A tryptophan, set among leucines and a phenylalanine, was the most distinctive residue of this site on an LprI-family lysozyme inhibitor from Rhizobium. Around it, the target's helices presented a mixture of acidic, basic and nonpolar side chains. The binder was a helical miniprotein of 90 residues. All complexes here were modelled, and all binding outcomes were predicted from those models, not measured.

Target sequence: MDKSDGSNAAWGGCGQQWLKREDDKLNATWKKVFEQATGQTKTDLLAEQRLWNTYKEGSCQLYANGDWGAERAVLDYVSCRAGVIDKRITDLESYGELFKGN

Starting binder sequence: SEEEEDPETEFEADVIYNEYQDLYYGAKKNPEAKAEVDAYMERLLSGDFRDPEIRRAAARVFLRYAREAQAAEPDEDLEDLIERLEALLQ

The two are predicted to dock like this:
Amino acid sequence: MDKSDGSNAAWGGCGQQWLKREDDKLNATWKKVFEQATGQTKTDLLAEQRLWNTYKEGSCQLYANGDWGAERAVLDYVSCRAGVIDKRITDLESYGELFKGN
Amino acid sequence: SEEEEDPETEFEADVIYNEYQDLYYGAKKNPEAKAEVDAYMERLLSGDFRDPEIRRAAARVFLRYAREAQAAEPDEDLEDLIERLEALLQ
């Protein structure tokens, strides 16, 4: 990214774009997997994903709470949040494999 | 008139808020990110933004969290947002 010049503003912008890309990937994965689910499984999956969204909302906030300095709030928060999203994508893909194979 | 209810509608509203949260994080540190936050919110507040029921459900989620955030750390932009969301849901 042309905006990775080392300033907090540049890092904030790059982090925003990274999280947007992760969110887009998560949403695409979710849509595909959710469409494959049926019956009670579909109901349970939706309930699980809503709980996960609540977890995501609160995740990684310790890095951004003001106790750890501005650089950590920019760098570690974004890395932590992107990792949380990546793990969920992986778990959803596993559900998708289950639904397709069986 | 409004259905508070449909789990898929409420899920979509939660997703919309979570995406906004990720955009909003960057806005505190980056003027370009603020422009994206403002554009995202303006689509919700004024435009053709998903189904009307999803749009209203999202507005309710945004209003709840905006009020919580304003109570914790008062901010003029949040106050303006709250007023606009209240007007939308009126």
């Amino acid at each position: 990214m042309d905006k990775s010049d080392g300033s907090n503003a540049a890092w904030g912008g790059c982090g925003q774009q990274w999280l947007k890309r992760e969110d887009d990937k998560l949403n695409a994965t979710w849509k595909k997997v959710f469409e494959q689910a049926t019956g009670q499984t579909k109901t349970d999956l939706l309930a699980e994903q809503r709980l996960w969204n609540t977890y995501k909302e609160g995740s990684c906030q310790l890095y951004a709470n003001g106790d750890w300095g501005a650089e950590r709030a920019v760098l570690d928060y974004v890395s932590c949040r992107a990792g949380v999203i990546d793990k969920r994508i992986t778990d959803l893909e596993s559900y998708g494999e289950l639904f397709k194979g069986n | 008139s409004e259905e508070e209810e449909d789990p898929e509608t409420e899920f979509e509203a939660d997703v919309i808020y979570n995406e906004y949260q990720d955009l909003y994080y960057g806005a505190k540190k980056n003027p370009e990110a603020k422009a994206e936050v403002d554009a995202y919110m303006e689509r919700l507040l004024s435009g053709d933004f998903r189904d009307p029921e999803i749009r209203r459900a999202a507005a309710r989620v945004f209003l709840r969290y905006a009020r919580e955030a304003q109570a914790a750390e008062p901010d003029e932009d949040l106050e303006d947002l709250i007023e606009r969301l209240e007007a939308l849901l009126q």

The binder's first helix made most of the starting contacts, from F11 beside that tryptophan, the target's W30, to Y25 and K29 near the target's Y77 and V74. Each mutant was made from the running best, initially the starting design, and compared with it.

The first mutant combined F11E and L23F, and the modelled interface deteriorated. Binder F11 had rested against the target's W30, L46, Q49 and R50, while L23 had touched target Q16. The mutant could not be placed reliably. Putting a charge into a largely nonpolar pocket was a plausible cost, although the two changes were not separated.

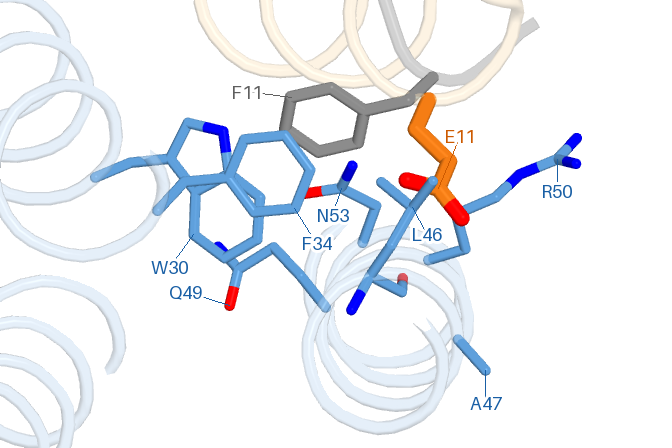
F11E overlaid on the earlier pose near target W30, F34, L46 and R50, with the old side chain gray, the new one orange and target residues blue. Throughout, dashed lines are the polar contacts of just the one model drawn; the discussion ignores those that don't recur across predictions.

With D22W and Y25A, the modelled interface deteriorated and the binder's position became uncertain. Binder D22 had formed salt bridges with target K56 and R81, and Y25 had leaned on target Y77 while hydrogen bonding to the backbone of A73 and V74. Tryptophan could not replace the charge, nor alanine the ring.

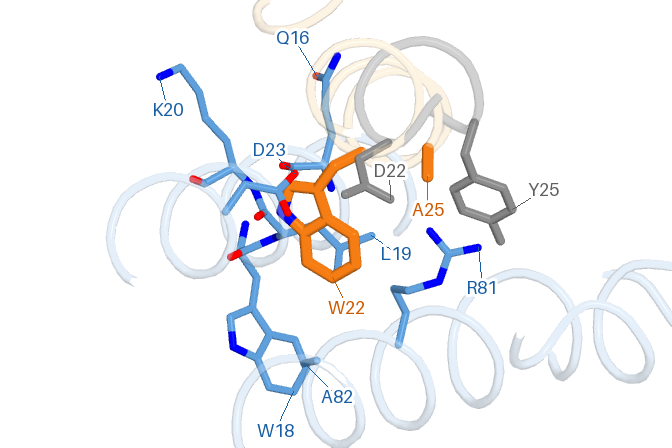
D22W and Y25A overlaid on the earlier pose near target L19, D23 and R81.

Pairing Y17F with D22L also made the modelled interface deteriorate. Binder Y17, which had lain against target E57, lost only its hydroxyl, but position 22 again lost its carboxylate. No dependable complex emerged. Leaving target K56 and R81 without an acidic partner may have mattered.

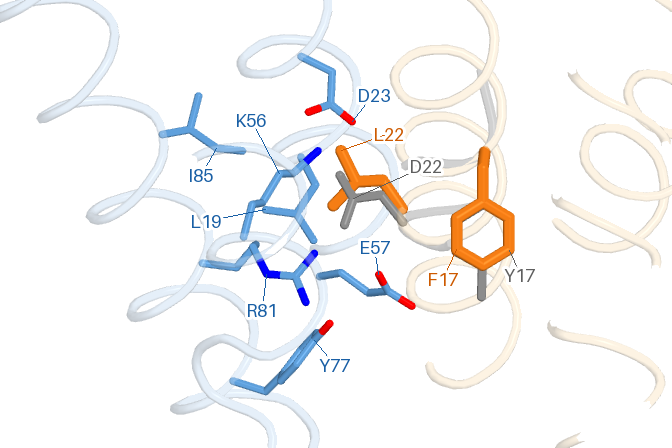
D22L and Y17F overlaid on the earlier pose near target L19, K56, E57 and R81.

E10L and Q21D gave a modelled interface that deteriorated, with no trustworthy placement. Binder E10 had only grazed target R50, whereas Q21 had hydrogen bonded to target R81 and the backbone of E57. The new aspartate sat next to the binder's own D22, so crowded negative charge was one possible explanation.

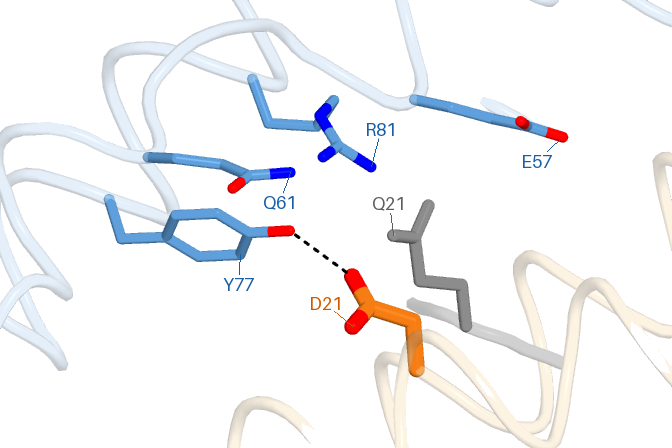
Q21D with target E57, Q61, Y77 and R81.

E19R was tried alone, and the modelled interface deteriorated. Binder E19 had touched target D23 and hydrogen bonded to N27, close to the like charge of D24. Arginine might have been expected to suit those acids, yet the model found no convincing arrangement. Charge matching alone did not account for this result.

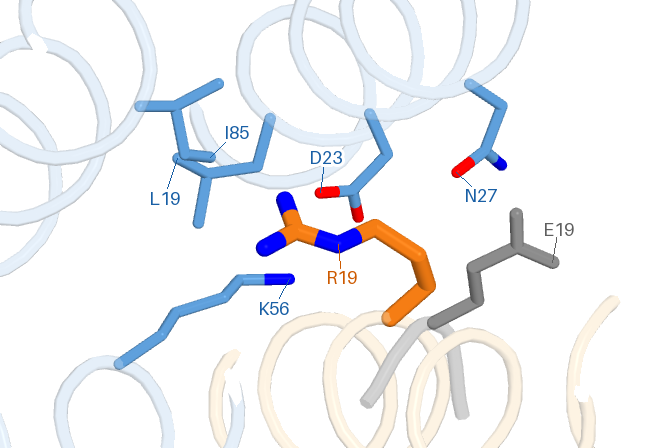
E19R overlaid on the earlier pose near target D23, N27 and K56.

After E10T and E36Y, the modelled interface deteriorated. Both positions had been peripheral, with binder E10 brushing target R50 and E36, on the second helix, brushing target Q16. Such faint contacts did not explain why the mutant lacked a reliable pose.

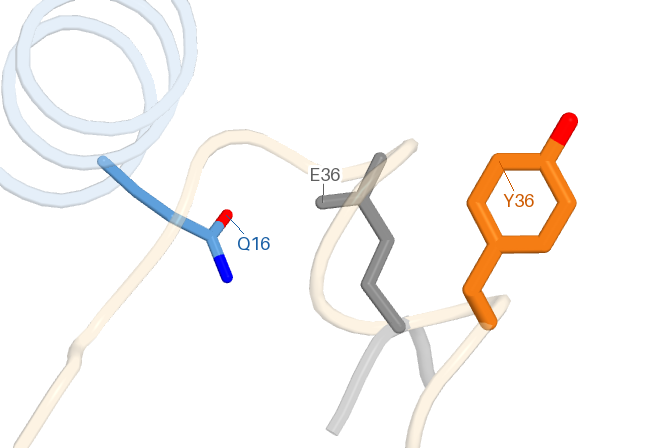
E36Y overlaid on the earlier pose near target Q16.

The next mutant carried Y25F and E32F, and its modelled interface deteriorated, leaving the binding geometry unresolved. Phenylalanine kept the ring at binder position 25 but removed the hydroxyl that had reached the target backbone at A73 and V74. Binder E32 had made no lasting contact. Either change, or their combination, could have been responsible.

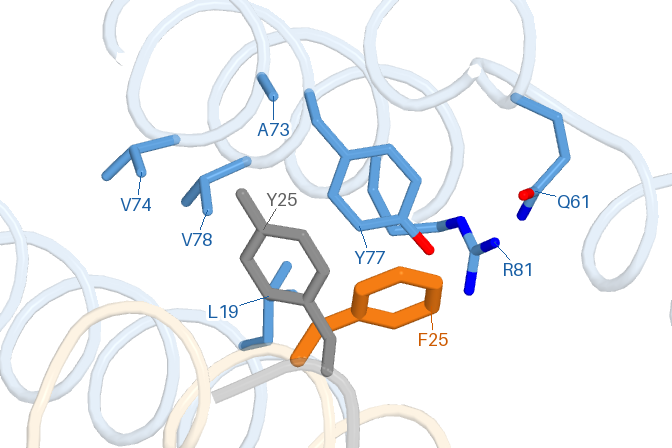
Y25F overlaid on the earlier pose near target A73, V74 and Y77.

P7F, E8I and E19D went in together, and the modelled interface deteriorated. Binder P7 had skimmed target L46 and R50, and E8 had lain against target F34. Shortening E19 may have put target N27 out of reach, but without a credible complex no single change could be blamed.

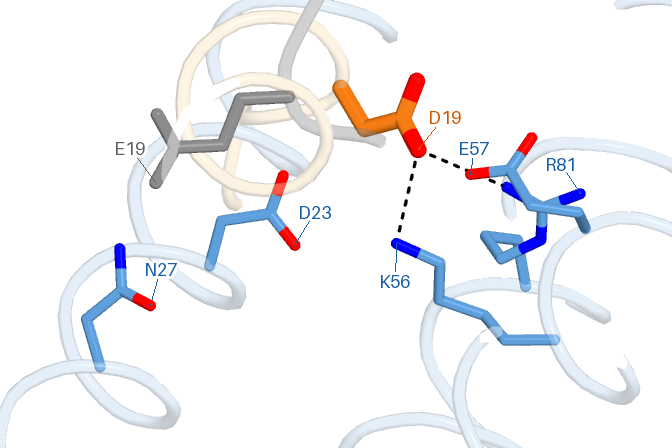
E19D with target D23, N27 and K56.

With D14L and G26L, the modelled interface improved. Binder position 14 traded its salt bridge to target R50 for leucine packing against Q49 and R50. At position 26, glycine had hardly reached the target, whereas leucine met Q16 and L19. Both leucines suited a helix and could cover nonpolar surface, including the carbon stems of polar side chains, though neither was tested alone.

The binder also shifted. Its E8 gained a salt bridge to target K42, E10 reached L46, and F11 moved off Q49 and onto K31, while binder Y17 and N18 lost their packing against target E57 and K56. This mutant became the running best.

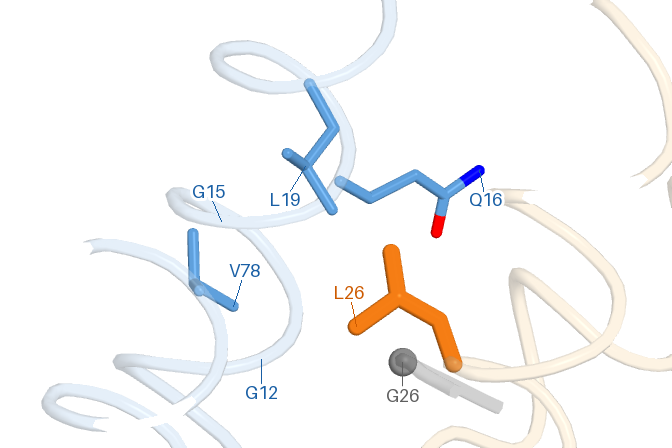
G26L with target G12, Q16 and L19.

Y25F, now alone and on the new background, improved the modelled interface greatly. In the shifted pose, binder Y25 had hydrogen bonded to target E57 and lain against E57 and Y77. Phenylalanine instead settled among target L19, C60, Y77 and R81, with a backbone hydrogen bond to Y77. Binder Q21 gained a hydrogen bond to target E57 as Y17 lost one, and K29 reached target Y77.

Losing the hydroxyl apparently let the ring enter a more hydrophobic niche. The earlier mutant containing Y25F had differed in both its starting pose and its companion change. This one was carried forward.

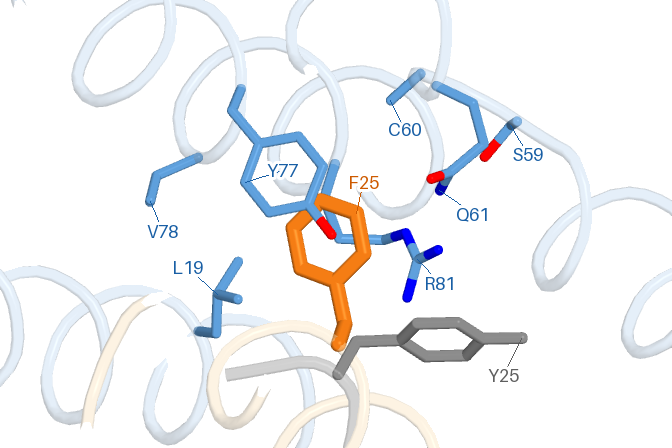
Y25F with target L19, C60, Y77 and R81.

F11K caused the modelled interface to deteriorate sharply. Binder F11 had nestled against target W30, K31 and F34, and with lysine there the binder had no well-defined position. This single change suggested that a flexible, charged chain could not stand in for a ring beside the target's aromatic residues.

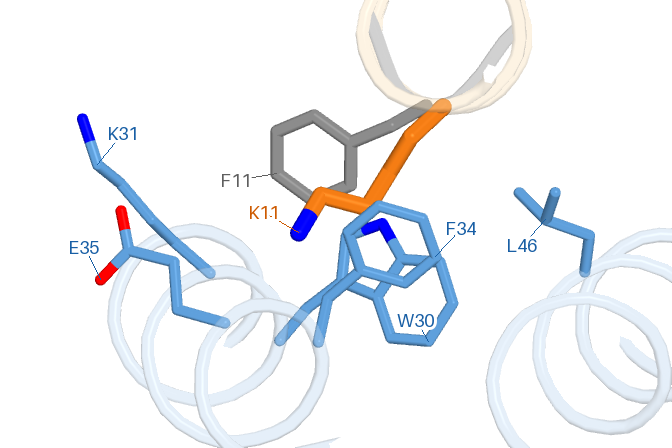
F11K overlaid on the earlier pose near target W30, K31 and F34.

F11S, N18Q and E19T together made the modelled interface deteriorate greatly. Binder S11 hydrogen bonded to target W30 and still touched F34, and T19 kept the bond to target N27. Binder Q18 gave up asparagine's side-chain bonds to target D23 and K56 for others to N27, Q49 and N53. Meanwhile binder F25 slipped off target L19 and C60. The new hydrogen bonds seemed poor compensation for lost aromatic packing.

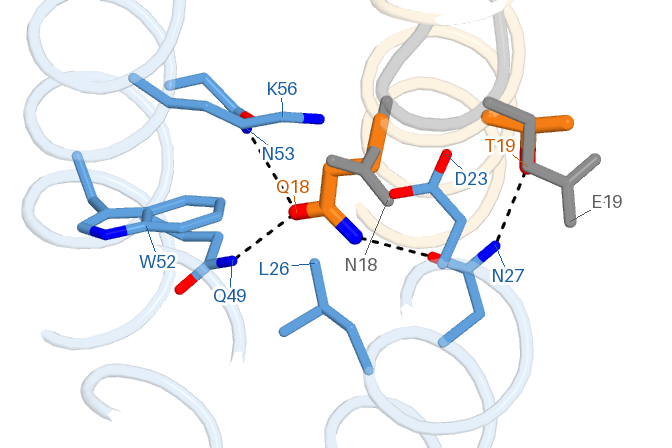
N18Q and E19T with target D23, N27, Q49, N53 and K56.

For L14S, E19D and N30H, the modelled interface deteriorated severely and no pose could be trusted. Serine removed the bulk that binder L14 had laid against target Q49 and R50. The other changes disturbed E19's hydrogen bond to target N27 and loop residue N30's bond to the backbone of target G12, so the cause remained ambiguous.

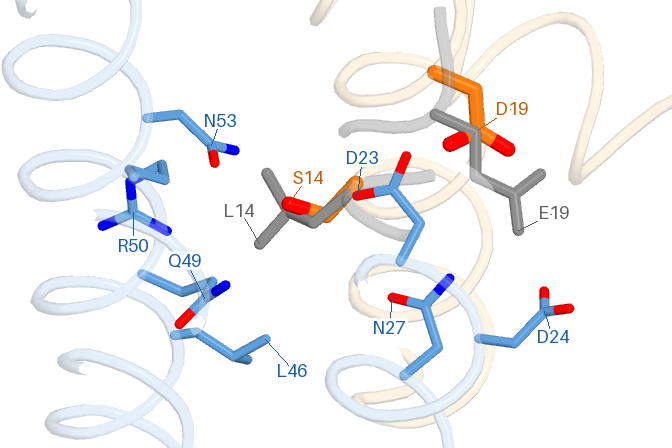
E19D and L14S overlaid on the earlier pose near target N27, Q49 and R50.

Q21D with D22I led the modelled interface to deteriorate markedly. Binder D21 gave up glutamine's hydrogen bonds to target N53, K56 and E57 and took over the salt bridges to K56 and R81, at the price of sitting near the negative E57. Binder I22 retained contact with target L19 and D23 but reached nothing new, and L23 left target Q16. These exchanges did not clearly explain so large a loss.

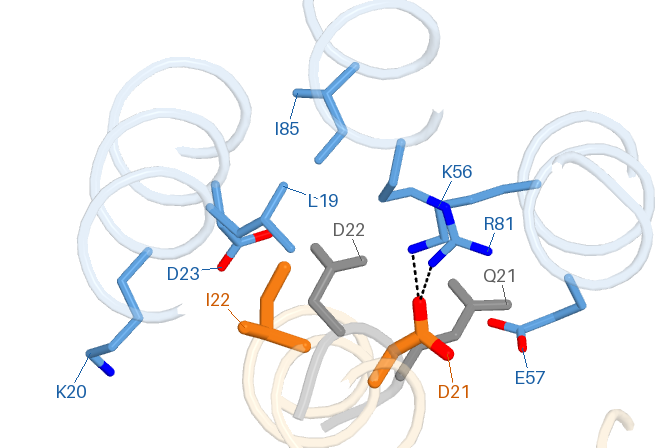
D22I and Q21D with target L19, D23, K56, E57 and R81.

When L14K and E19I were combined, the modelled interface deteriorated greatly, with no reliable placement. Lysine put a positive charge where binder L14 had met target R50, and isoleucine could not make E19's hydrogen bond to target N27. Either could have contributed.

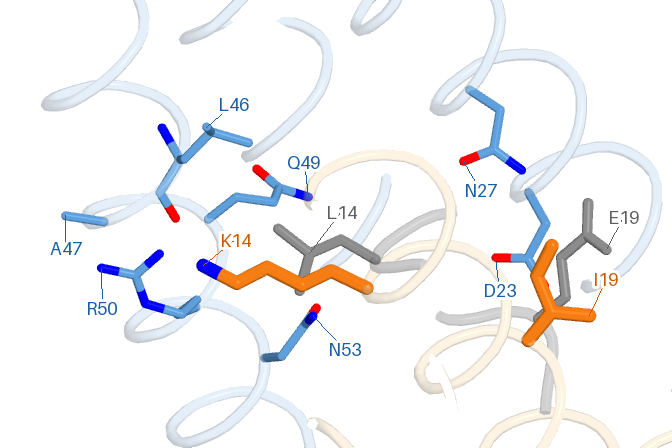
L14K and E19I overlaid on the earlier pose near target N27, Q49 and R50.

Q21D, D22Y and K29V came next, and the modelled interface improved. Binder D21 again paired with target K56 and R81, despite nearby E57. Y22 spread across target L19, K20 and D23, without the old aspartate's repulsion from D23, and V29 touched target V78 as well as Y77. Binder F25 gained target V78 but lost C60, and N30 hydrogen bonded to target Q16.

Since Q21D had also appeared in two losing mutants, the difference probably lay in Y22, V29 or their combination with it. All three changes entered the running best.

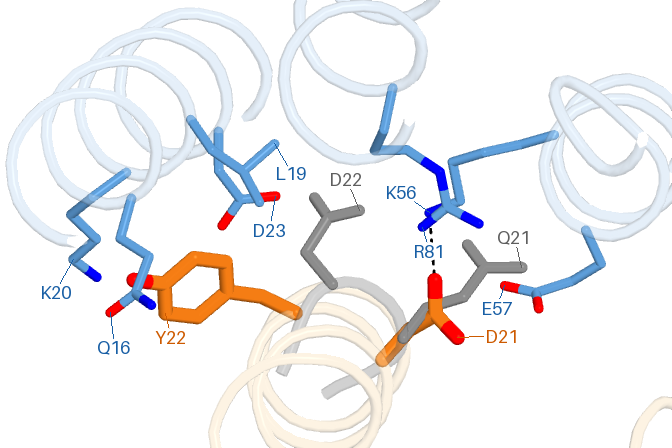
D22Y and Q21D with target L19, K20, D23, K56 and R81.

D80E left the modelled interface essentially unchanged. This position on the binder's fourth helix made no persistent target contact with either acid, and the change was not kept.

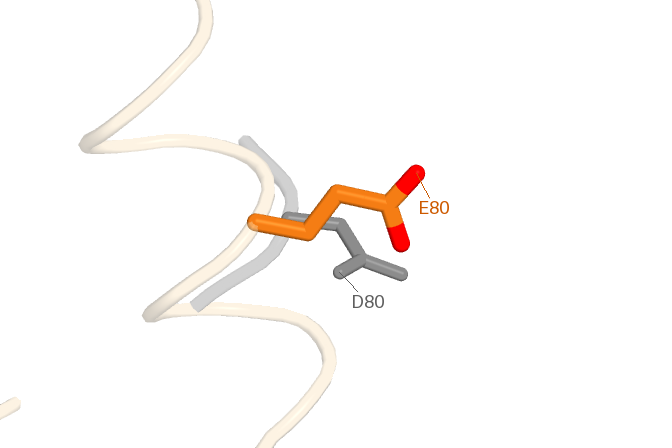
D80E, with no target residue close enough to be drawn.

With V29E, the modelled interface deteriorated steeply. Binder V29 had sat against target Y77 and V78, whereas glutamate held no lasting contact. Lysine had earlier managed to touch Y77, so the likely lesson was that this patch rewarded nonpolar contact, which the acid did not supply.

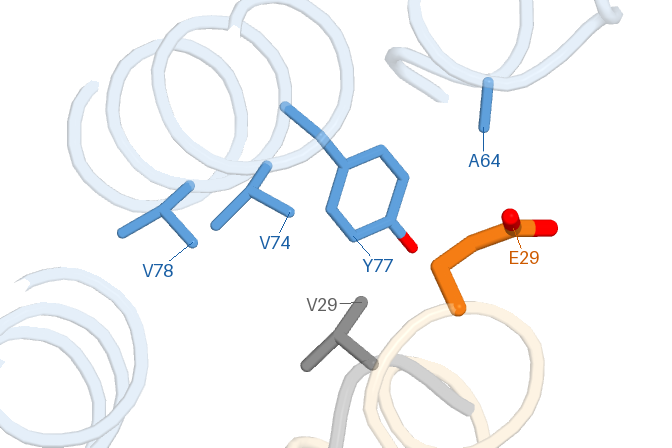
V29E with target V74, Y77 and V78.

F11K, Y22M and Y65V together made the modelled interface deteriorate greatly, and the binder could not be positioned with confidence. Besides the rings at positions 11 and 22, it lost third-helix Y65, which had touched target N53 and hydrogen bonded to the backbone of R50. F11K had been very damaging alone, so little could be inferred about the other two.

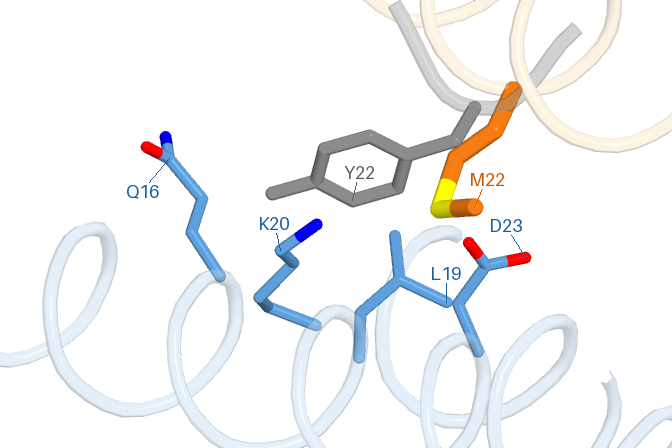
Y22M overlaid on the earlier pose near target L19, K20 and D23.

The overall best therefore carried D14L, Q21D, D22Y, Y25F, G26L and K29V. Its modelled interface was confidently predicted and greatly improved over the start.

Final binder sequence: SEEEEDPETEFEALVIYNEYDYLYFLAKVNPEAKAEVDAYMERLLSGDFRDPEIRRAAARVFLRYAREAQAAEPDEDLEDLIERLEALLQ

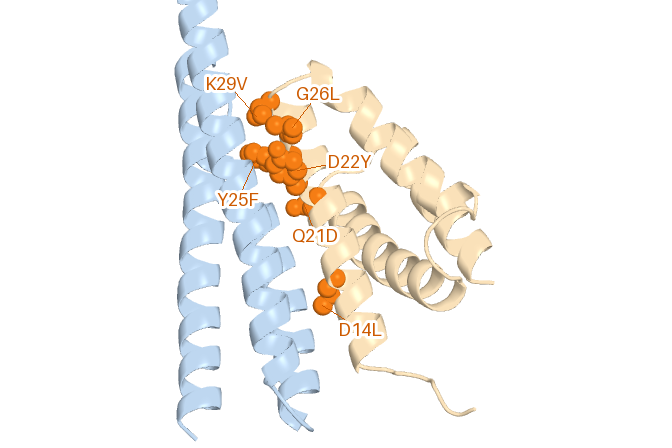
The final complex, with the target pale blue, the binder pale orange and side chains that differ from the start as orange spheres.

The predictions favored a binder helix with nonpolar anchors at both ends. Single changes gave the clearest support to F11 against the target's W30, K31 and F34, to F25 among its L19, Y77, V78 and R81, and to V29 on its Y77 and V78. Combined changes supported L14 on target Q49 and R50, L26 on Q16, and Y22 across L19, K20 and D23. Between the anchors, the favored designs kept an acid at position 21 or 22 for target K56 and R81, and N18 hydrogen bonding near target D23.

The predictions disfavored charged or small polar residues at binder positions 11 and 14 once the leucines were in place, glutamate at 29, and the hydroxyl at 25 in the shifted pose. They also favored leaving E19 alone, since every mutant that replaced it fared worse, although only arginine was tried in isolation and the contacts never fully explained why.